# Side-chain changes in a minibinder against a HIT family protein

Target, a HIT family protein: MATIFTKIINGEIPGTFVYQDDVCVAFLDVSPMTEGHTMVVPREEISHWIDADQDLLDHLMAVARQIGRAQQEALDCERIGLLVVGYEVPHLHIHVLPTNSMDDFDISDRAPMQTPEQLAGPAEKIRRALERKS

Starting minibinder: MTLDEKFNELIAEFLRIYDNGGDYSDEEREELLEKASKFFKEWEKEYRSEEGKKEPSEEENKQYAVAMAIIYWLEAGIDFNKVFEVLNQ

Predicted structure:
Amino acid sequence: MATIFTKIINGEIPGTFVYQDDVCVAFLDVSPMTEGHTMVVPREEISHWIDADQDLLDHLMAVARQIGRAQQEALDCERIGLLVVGYEVPHLHIHVLPTNSMDDFDISDRAPMQTPEQLAGPAEKIRRALERKS
Amino acid sequence: MTLDEKFNELIAEFLRIYDNGGDYSDEEREELLEKASKFFKEWEKEYRSEEGKKEPSEEENKQYAVAMAIIYWLEAGIDFNKVFEVLNQ
């Protein structure tokens, strides 16, 4: 059965996308740990990140780096954090987080579910920053 | 069906399951997911289509958040009480 992330990728469930290519997508987390919290997700369903092919991991990390640079340019943050966890959704996803302290890495302390309007501002800022690099 | 009618069907089913402690069958799960999908399709048609580009009201944005929370409860394993919290914001 397709994961929620595959359903978002296929358009069955809405997502707020900031990046897409033939290999992966990136969209905002709807219950973010920080403003601009983005997930980089392969189109291929792989449950655990250590089982992914090296070429896929290289590509995902390259995209995560691009997202992080866009976030740092566009949003008020000191550092970009990365998390790969996978207990809630068994579909590889890299969390790319604008952060200002260690407190921002508390997975249990997330914002309430955000609306498309609330996500639109951060998404537009990230998209603009990504477009300046193309 | 209107966007409000689709939301009301979704929430009626969620509340019925919530009142029973959140236990659901595979069939109930699939029905909720289908109702949520229909809600999102109508929402996109009404607020994201070229012809119907209006801004949703605060209540309609809340409906969207609730529908998404239901999806995350069913698909990502968040606590179903968080759906109820979103509903009551």

All structures and binding effects described here were computed with a model, and none was measured.

## Around the target's N-terminus and Pro14

Round 1 introduced F40W/E75D/V86A, which underperformed the starting design in silico. Originally, the binder's Phe40 rested on target Pro14, Val86 grazed target Met113, and Glu75 lay against target Ile4 while forming a salt bridge with Lys7. The variant could not be placed reliably, so the contacts did not reveal which change was responsible.

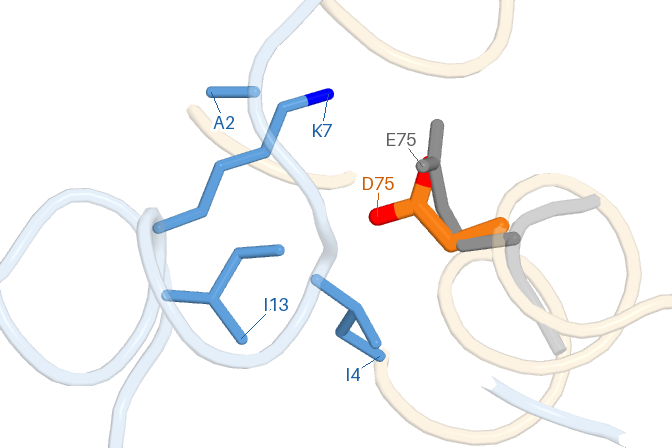
E75D near target Ile4 and Lys7, with the variant laid onto the earlier design's pose, the old side chain in gray, the new one in orange and target residues in blue. These views use one predicted model apiece and draw its polar contacts as dashes; a bond that most other predictions lack is treated as absent in the text.

In round 2, E30K/A76E lowered computed binding. The binder's Glu30 had only brushed target Met1, and Ala76 had just reached target Glu88 and Val89. A new carboxylate near Glu88 might have been repelled, but the modelled arrangement was too uncertain to tell.

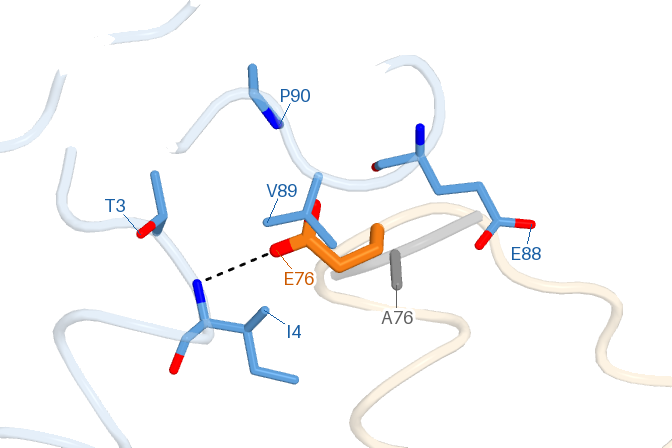
A76E beside the target's Glu88 and Val89.

The predicted effect of E30D/F40M in round 3 was negative. These changes shortened the acid near target Met1 and replaced the ring on target Pro14 with a flexible chain. Again no dependable pose emerged to explain the result, and the starting sequence remained the working design.

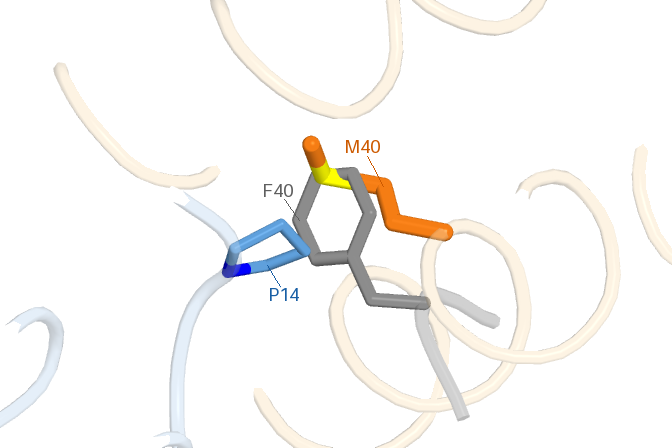
F40M next to the target's Pro14.

## The target's Glu117 and Lys7

Round 4 brought R48L/N61R, which was predicted to stabilize the complex and became the working design. The binder's Arg48 had skimmed target Pro116, whereas leucine settled against its nonpolar ring. Binder Asn61 had touched target Thr115 and hydrogen-bonded to Glu117. Arginine kept the Thr115 contact, reached Gln118 and formed a salt bridge with Glu117.

Elsewhere, binder Trp43 met target Thr115, binder Tyr64 left target Pro14, and binder Arg29 came near the similarly charged target Lys7. Better nonpolar contact and charge pairing could both have contributed.

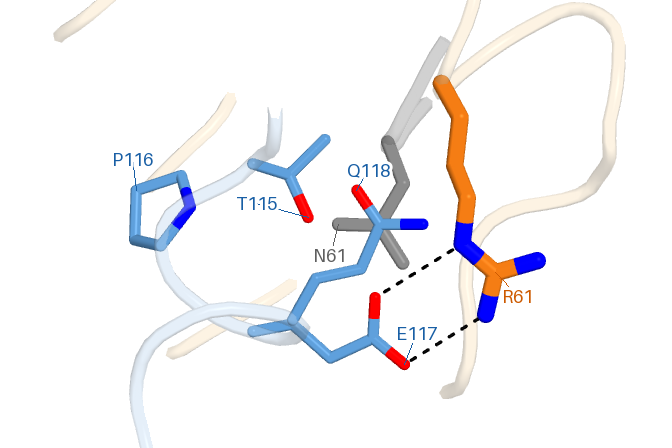
N61R among the target's Thr115, Glu117 and Gln118.

Computed binding went up with L33E/S37I in round 5, and both changes were kept. The binder's Leu33 had made only glancing contact with target Lys7, while glutamate formed a salt bridge with it. Binder residue 37 remained at the fringe of target Glu12. The charge pair was the likelier explanation, although it was not tested alone.

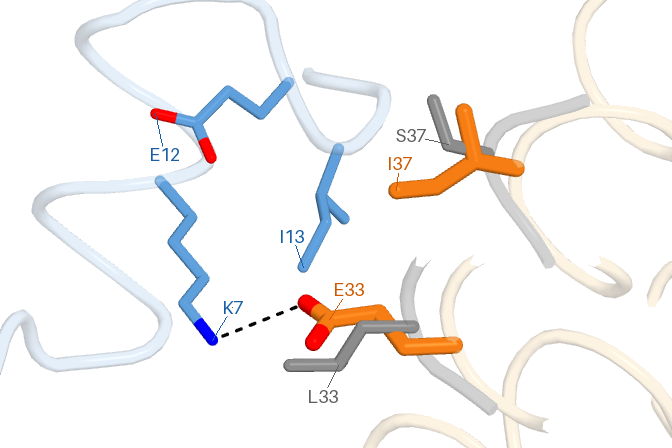
L33E and S37I facing the target's Lys7, Glu12 and Ile13.

In round 6, L48H/E75L outperformed the working design in silico and replaced it. Binder Leu75 gave up the glutamate's salt bridge with target Lys7 but stayed against both Ile4 and Lys7. With binder Glu33 already pairing with that lysine, a nonpolar residue may have suited the spot better. Binder His48 retained target Pro116 but lost the leucine's contact with Glu117.

The binder also gained a backbone-to-backbone hydrogen bond from Gly77 to target Glu88, and its Tyr64 reached target Gln114. The like-charge encounter between binder Arg29 and target Lys7 disappeared, while another arose between binder Glu33 and target Glu12.

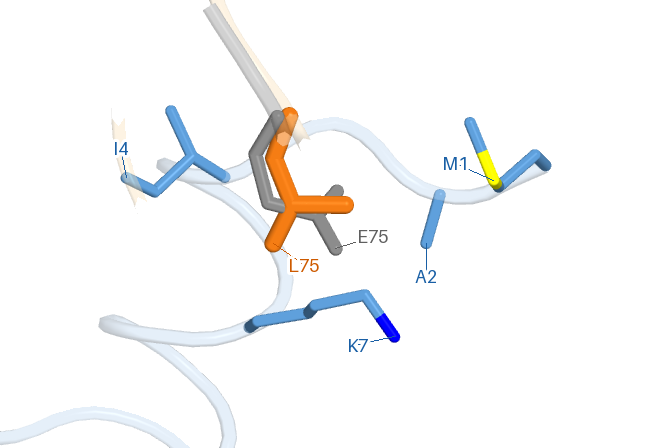
E75L alongside the target's Ile4 and Lys7.

Round 7 tried F40M/E44V/H48L, with a positive predicted effect, and all three were carried forward. The binder's Glu44 had lacked a consistent partner, but valine touched target Pro14 and Pro116. Binder Leu48 regained target Glu117 alongside Pro116, and Met40 took over the phenylalanine's place on Pro14. Proline rings offer nonpolar surface, which these aliphatic side chains probably covered well.

Binder Lys41 also engaged target Gly11 and Glu12. The Glu33–Glu12 repulsion faded, as did the binder's contacts from Tyr64 to target Gln114 and from Ile71 to target Ile13. F40M had also been part of the round 3 variant, a reminder that a combined result cannot be assigned to each change in it.

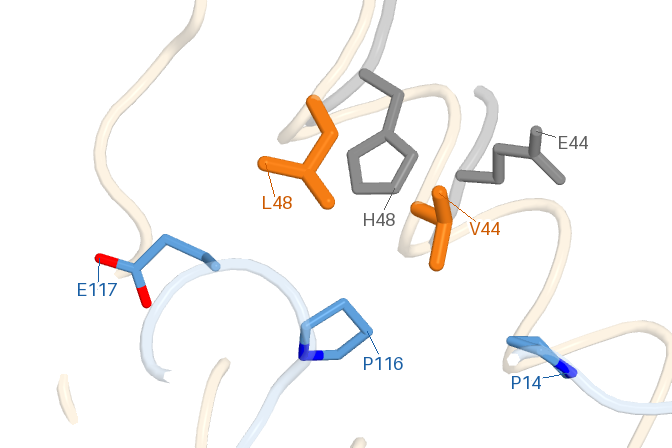
H48L and E44V near the target's Pro14, Pro116 and Glu117.

## The target's Met113, Pro116 and Ile13

G52A/P56A/Y72M, in round 8, was predicted to destabilize the complex and was discarded. The binder's Tyr72 had spanned target Ile4, Val30 and Met113, whereas methionine reached only Met113. Binder Met68 also lost target Ile13, and Ala69 lost Met113. In the binder's loop, Ala56 traded the proline's packing against target Glu117 for a backbone hydrogen bond, and residue 52 still had no regular partner. Thinner nonpolar contact or a more flexible loop could have been the cost.

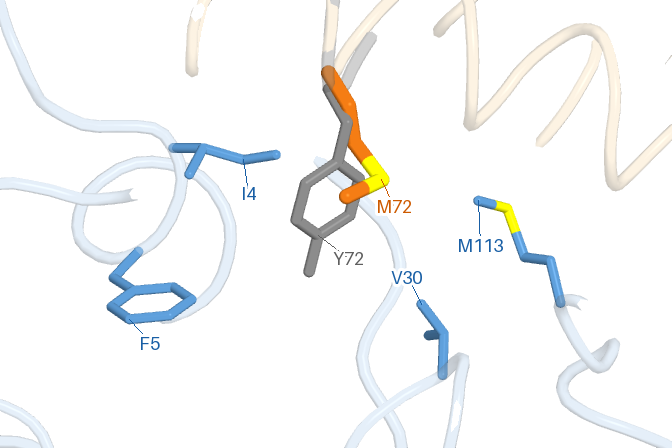
Y72M with the target's Ile4, Val30 and Met113.

Computed binding went down in round 9 with I37F/L48F/I71L, so the working design stood. Binder Phe37 added target Lys7 to its Ile13 contact, Phe48 extended to target Ala120, and residue 71 switched from target Ile4 to Ile13. Binder Ile78 also met target Glu88. However, the salt bridge from binder Glu33 to Lys7 vanished, along with the hydrogen bond from binder Lys41 to the target's Gly11 backbone. The extra bulk may have displaced polar interactions worth more than the added surface.

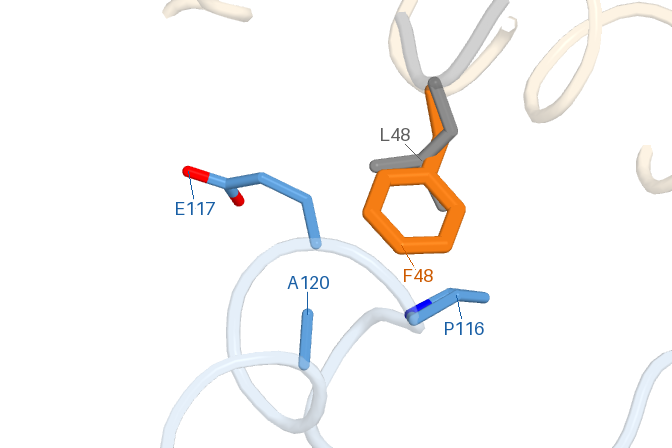
L48F beside the target's Pro116, Glu117 and Ala120.

Round 10 tested A65K/A76G, which underperformed in silico and was dropped. Binder Lys65 kept the alanine's contact with target Met113, hydrogen-bonded to its backbone and reached Thr115. Binder Gly76 lost the alanine's faint contacts with target Ile4 and Val89. Meanwhile, binder Met68 parted from target Ile13 and Ile71 from Ile4. The new hydrogen bond apparently did not make up for the looser nonpolar fit.

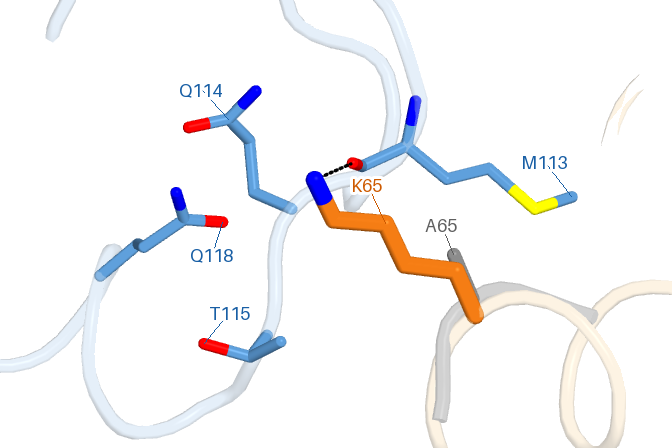
A65K next to the target's Met113 and Thr115.

In round 11, K41Q/I71A/F84L was predicted to stabilize the complex, making it the new working design. The binder's Lys41 had lain against target Glu12 and Pro14 and hydrogen-bonded to the Gly11 backbone. Glutamine instead bonded to the backbone of Glu12. Binder Ala71 only grazed target Ile4 and Ile13, where isoleucine had sat firmly on Ile4, and binder residue 84 had no lasting target contact in either form. These contacts offered no clear explanation for the gain.

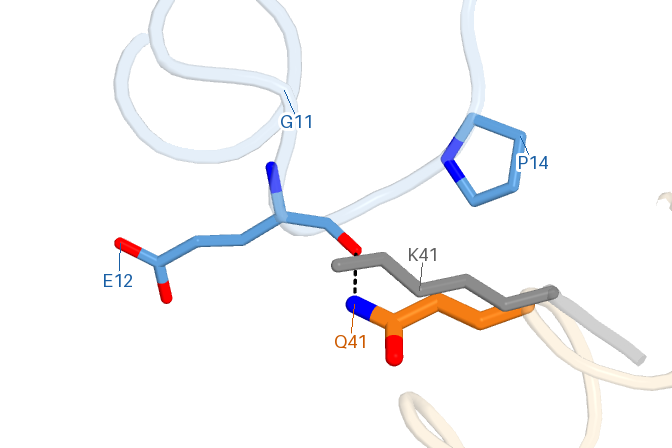
K41Q near the target's Gly11, Glu12 and Pro14.

N8D/Y72M left computed binding essentially unchanged in round 12 and was not adopted. Binder residue 8 stayed out of the interface. Binder Met72 held target Ile4 and Met113 but gave up the tyrosine's contacts with Val30 and Val89, and binder Ala69 slipped off Met113. The aromatic ring therefore seemed dispensable in this background. Unlike in round 8, the methionine still reached Ile4, which may have mattered.

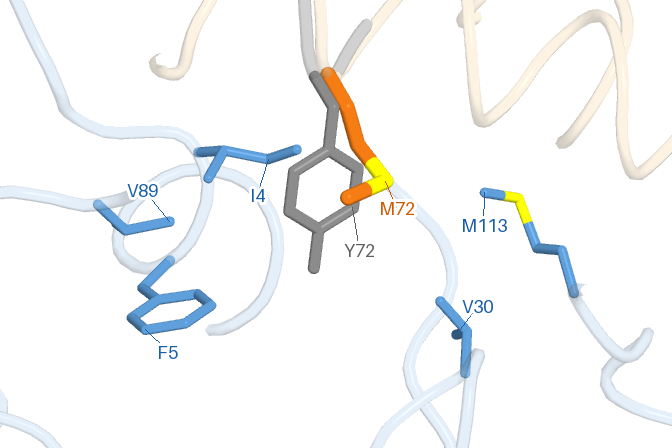
Y72M among the target's Ile4, Val30, Val89 and Met113.

The predicted effect of L48F/A69V/L75M in round 13 was strongly negative, and the variant was set aside. Binder residue 48 still touched target Pro116 and Glu117, residue 69 still touched Met113, and Met75 added Ile13 to its Ile4 and Lys7 contacts. Nothing in that pattern accounted for so large a drop. Crowding by the phenylalanine or by the β-branched valine was one possibility.

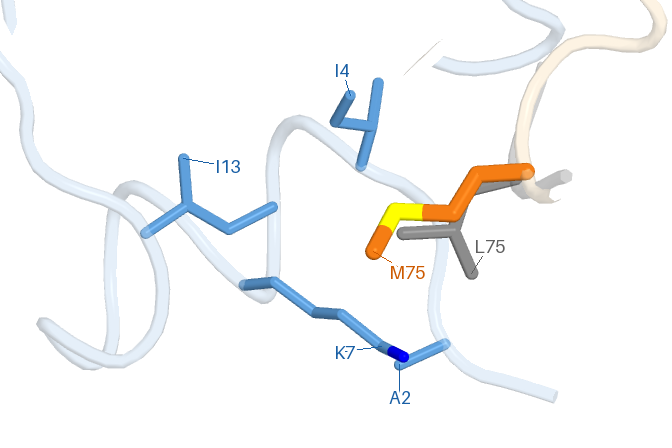
L75M with the target's Ile4, Lys7 and Ile13.

## The target's Met1 and the surface around Val30

Round 14 made the conservative changes S25T/R29K, with no appreciable predicted effect, and neither was kept. The binder's Arg29 had leaned on target Met1, a contact that lysine did not maintain. Binder residue 25 had no steady partner before or after. The Met1 contact thus appeared to contribute little.

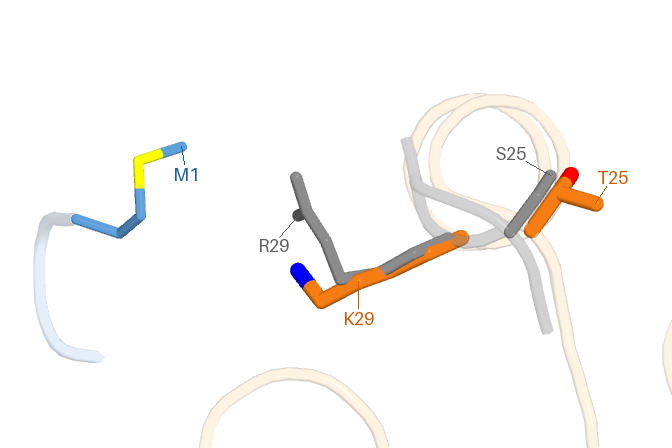
R29K and S25T shown with the target's Met1.

With R61T/M68N/Y72W in round 15, computed binding fell, and the working design was retained. Binder Thr61 kept target Thr115 but lost Gln118 and the salt bridge with Glu117. Polar Asn68 touched only target Met113, where the binder's methionine had also covered Ile13 and Val30. Binder Trp72 exchanged target Val30 for Phe5. The missing charge pair and the reduced nonpolar cover were both plausible causes, so tryptophan could not be judged separately.

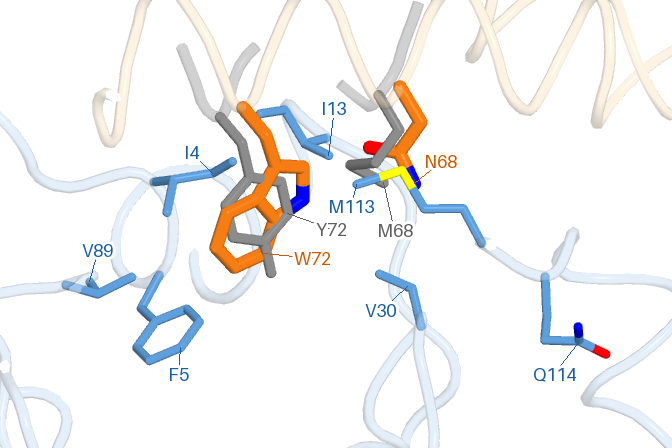
Y72W and M68N near the target's Phe5, Ile13, Val30 and Met113.

Round 16 combined R29K/A69G, which was predicted to destabilize the complex and was not taken forward. Binder Lys29 only brushed target Met1, and Gly69 made much less contact with target Met113 than alanine had. Since R29K had been tolerated in round 14, suspicion fell on the glycine, which removed a methyl group from the interface and may also have loosened the binder's helix 3.

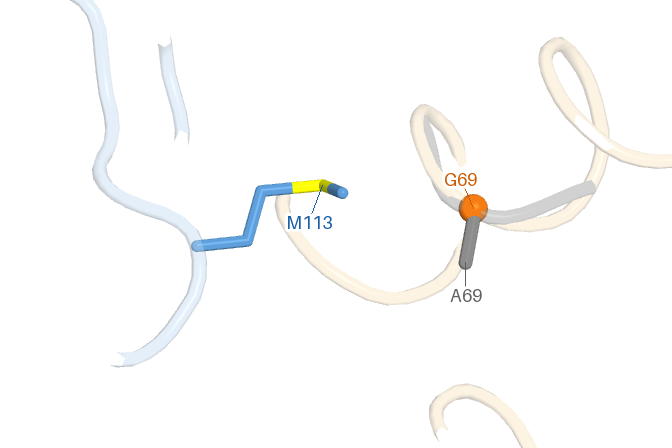
A69G beside the target's Met113.

## The interface as a whole

The best design overall came from round 11 and carried L33E/S37I/F40M/K41Q/E44V/R48L/N61R/I71A/E75L/F84L. It far outperformed the starting design in silico, and its interface was predicted with confidence.

Final minibinder: MTLDEKFNELIAEFLRIYDNGGDYSDEEREELEEKAIKFMQEWVKEYLSEEGKKEPSEEERKQYAVAMAIAYWLLAGIDFNKVLEVLNQ

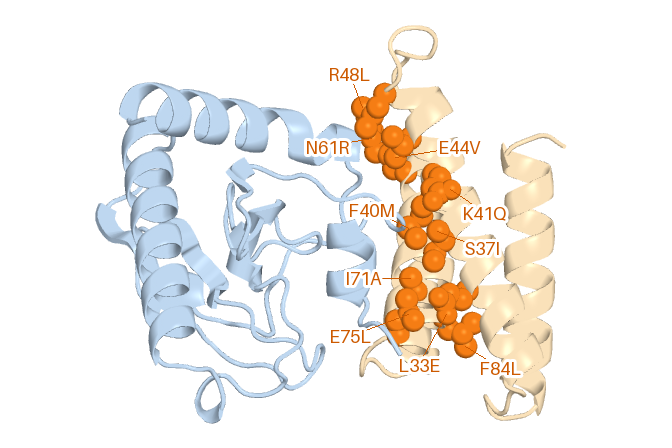
The whole final complex, with the target in pale blue, the binder in pale orange and side chains that differ from the start as orange spheres.

The predictions favored a largely nonpolar face built from the binder's helices 2 and 3. On helix 2, medium-sized side chains fitted well, with Ile37 at target Ile13, Met40 and Val44 at Pro14, and Leu48 at Pro116. On helix 3, Met68, Tyr72 and Leu75 together covered target Ile4, Ile13, Val30 and Met113, though methionine could stand in at 72 in one background. Alanines at binder positions 65 and 69 suited the close approach to Met113.

Around that face, the predictions favored an acid at binder position 33 for target Lys7 and a long basic side chain at 61 for target Glu117. Binder Gln41 and Gly77 added hydrogen bonds to the target's backbone at Glu12 and Glu88.

The predictions argued against variants with phenylalanine at binder positions 37 or 48, lysine at 65, a short polar residue at 68, valine or glycine at 69, or a replacement for Ala76. Because these were all tested alongside other changes, each is a caution rather than a rule. Overall, the computed results favored keeping both salt bridges and a snug nonpolar fit over adding bulk to reach more of the target.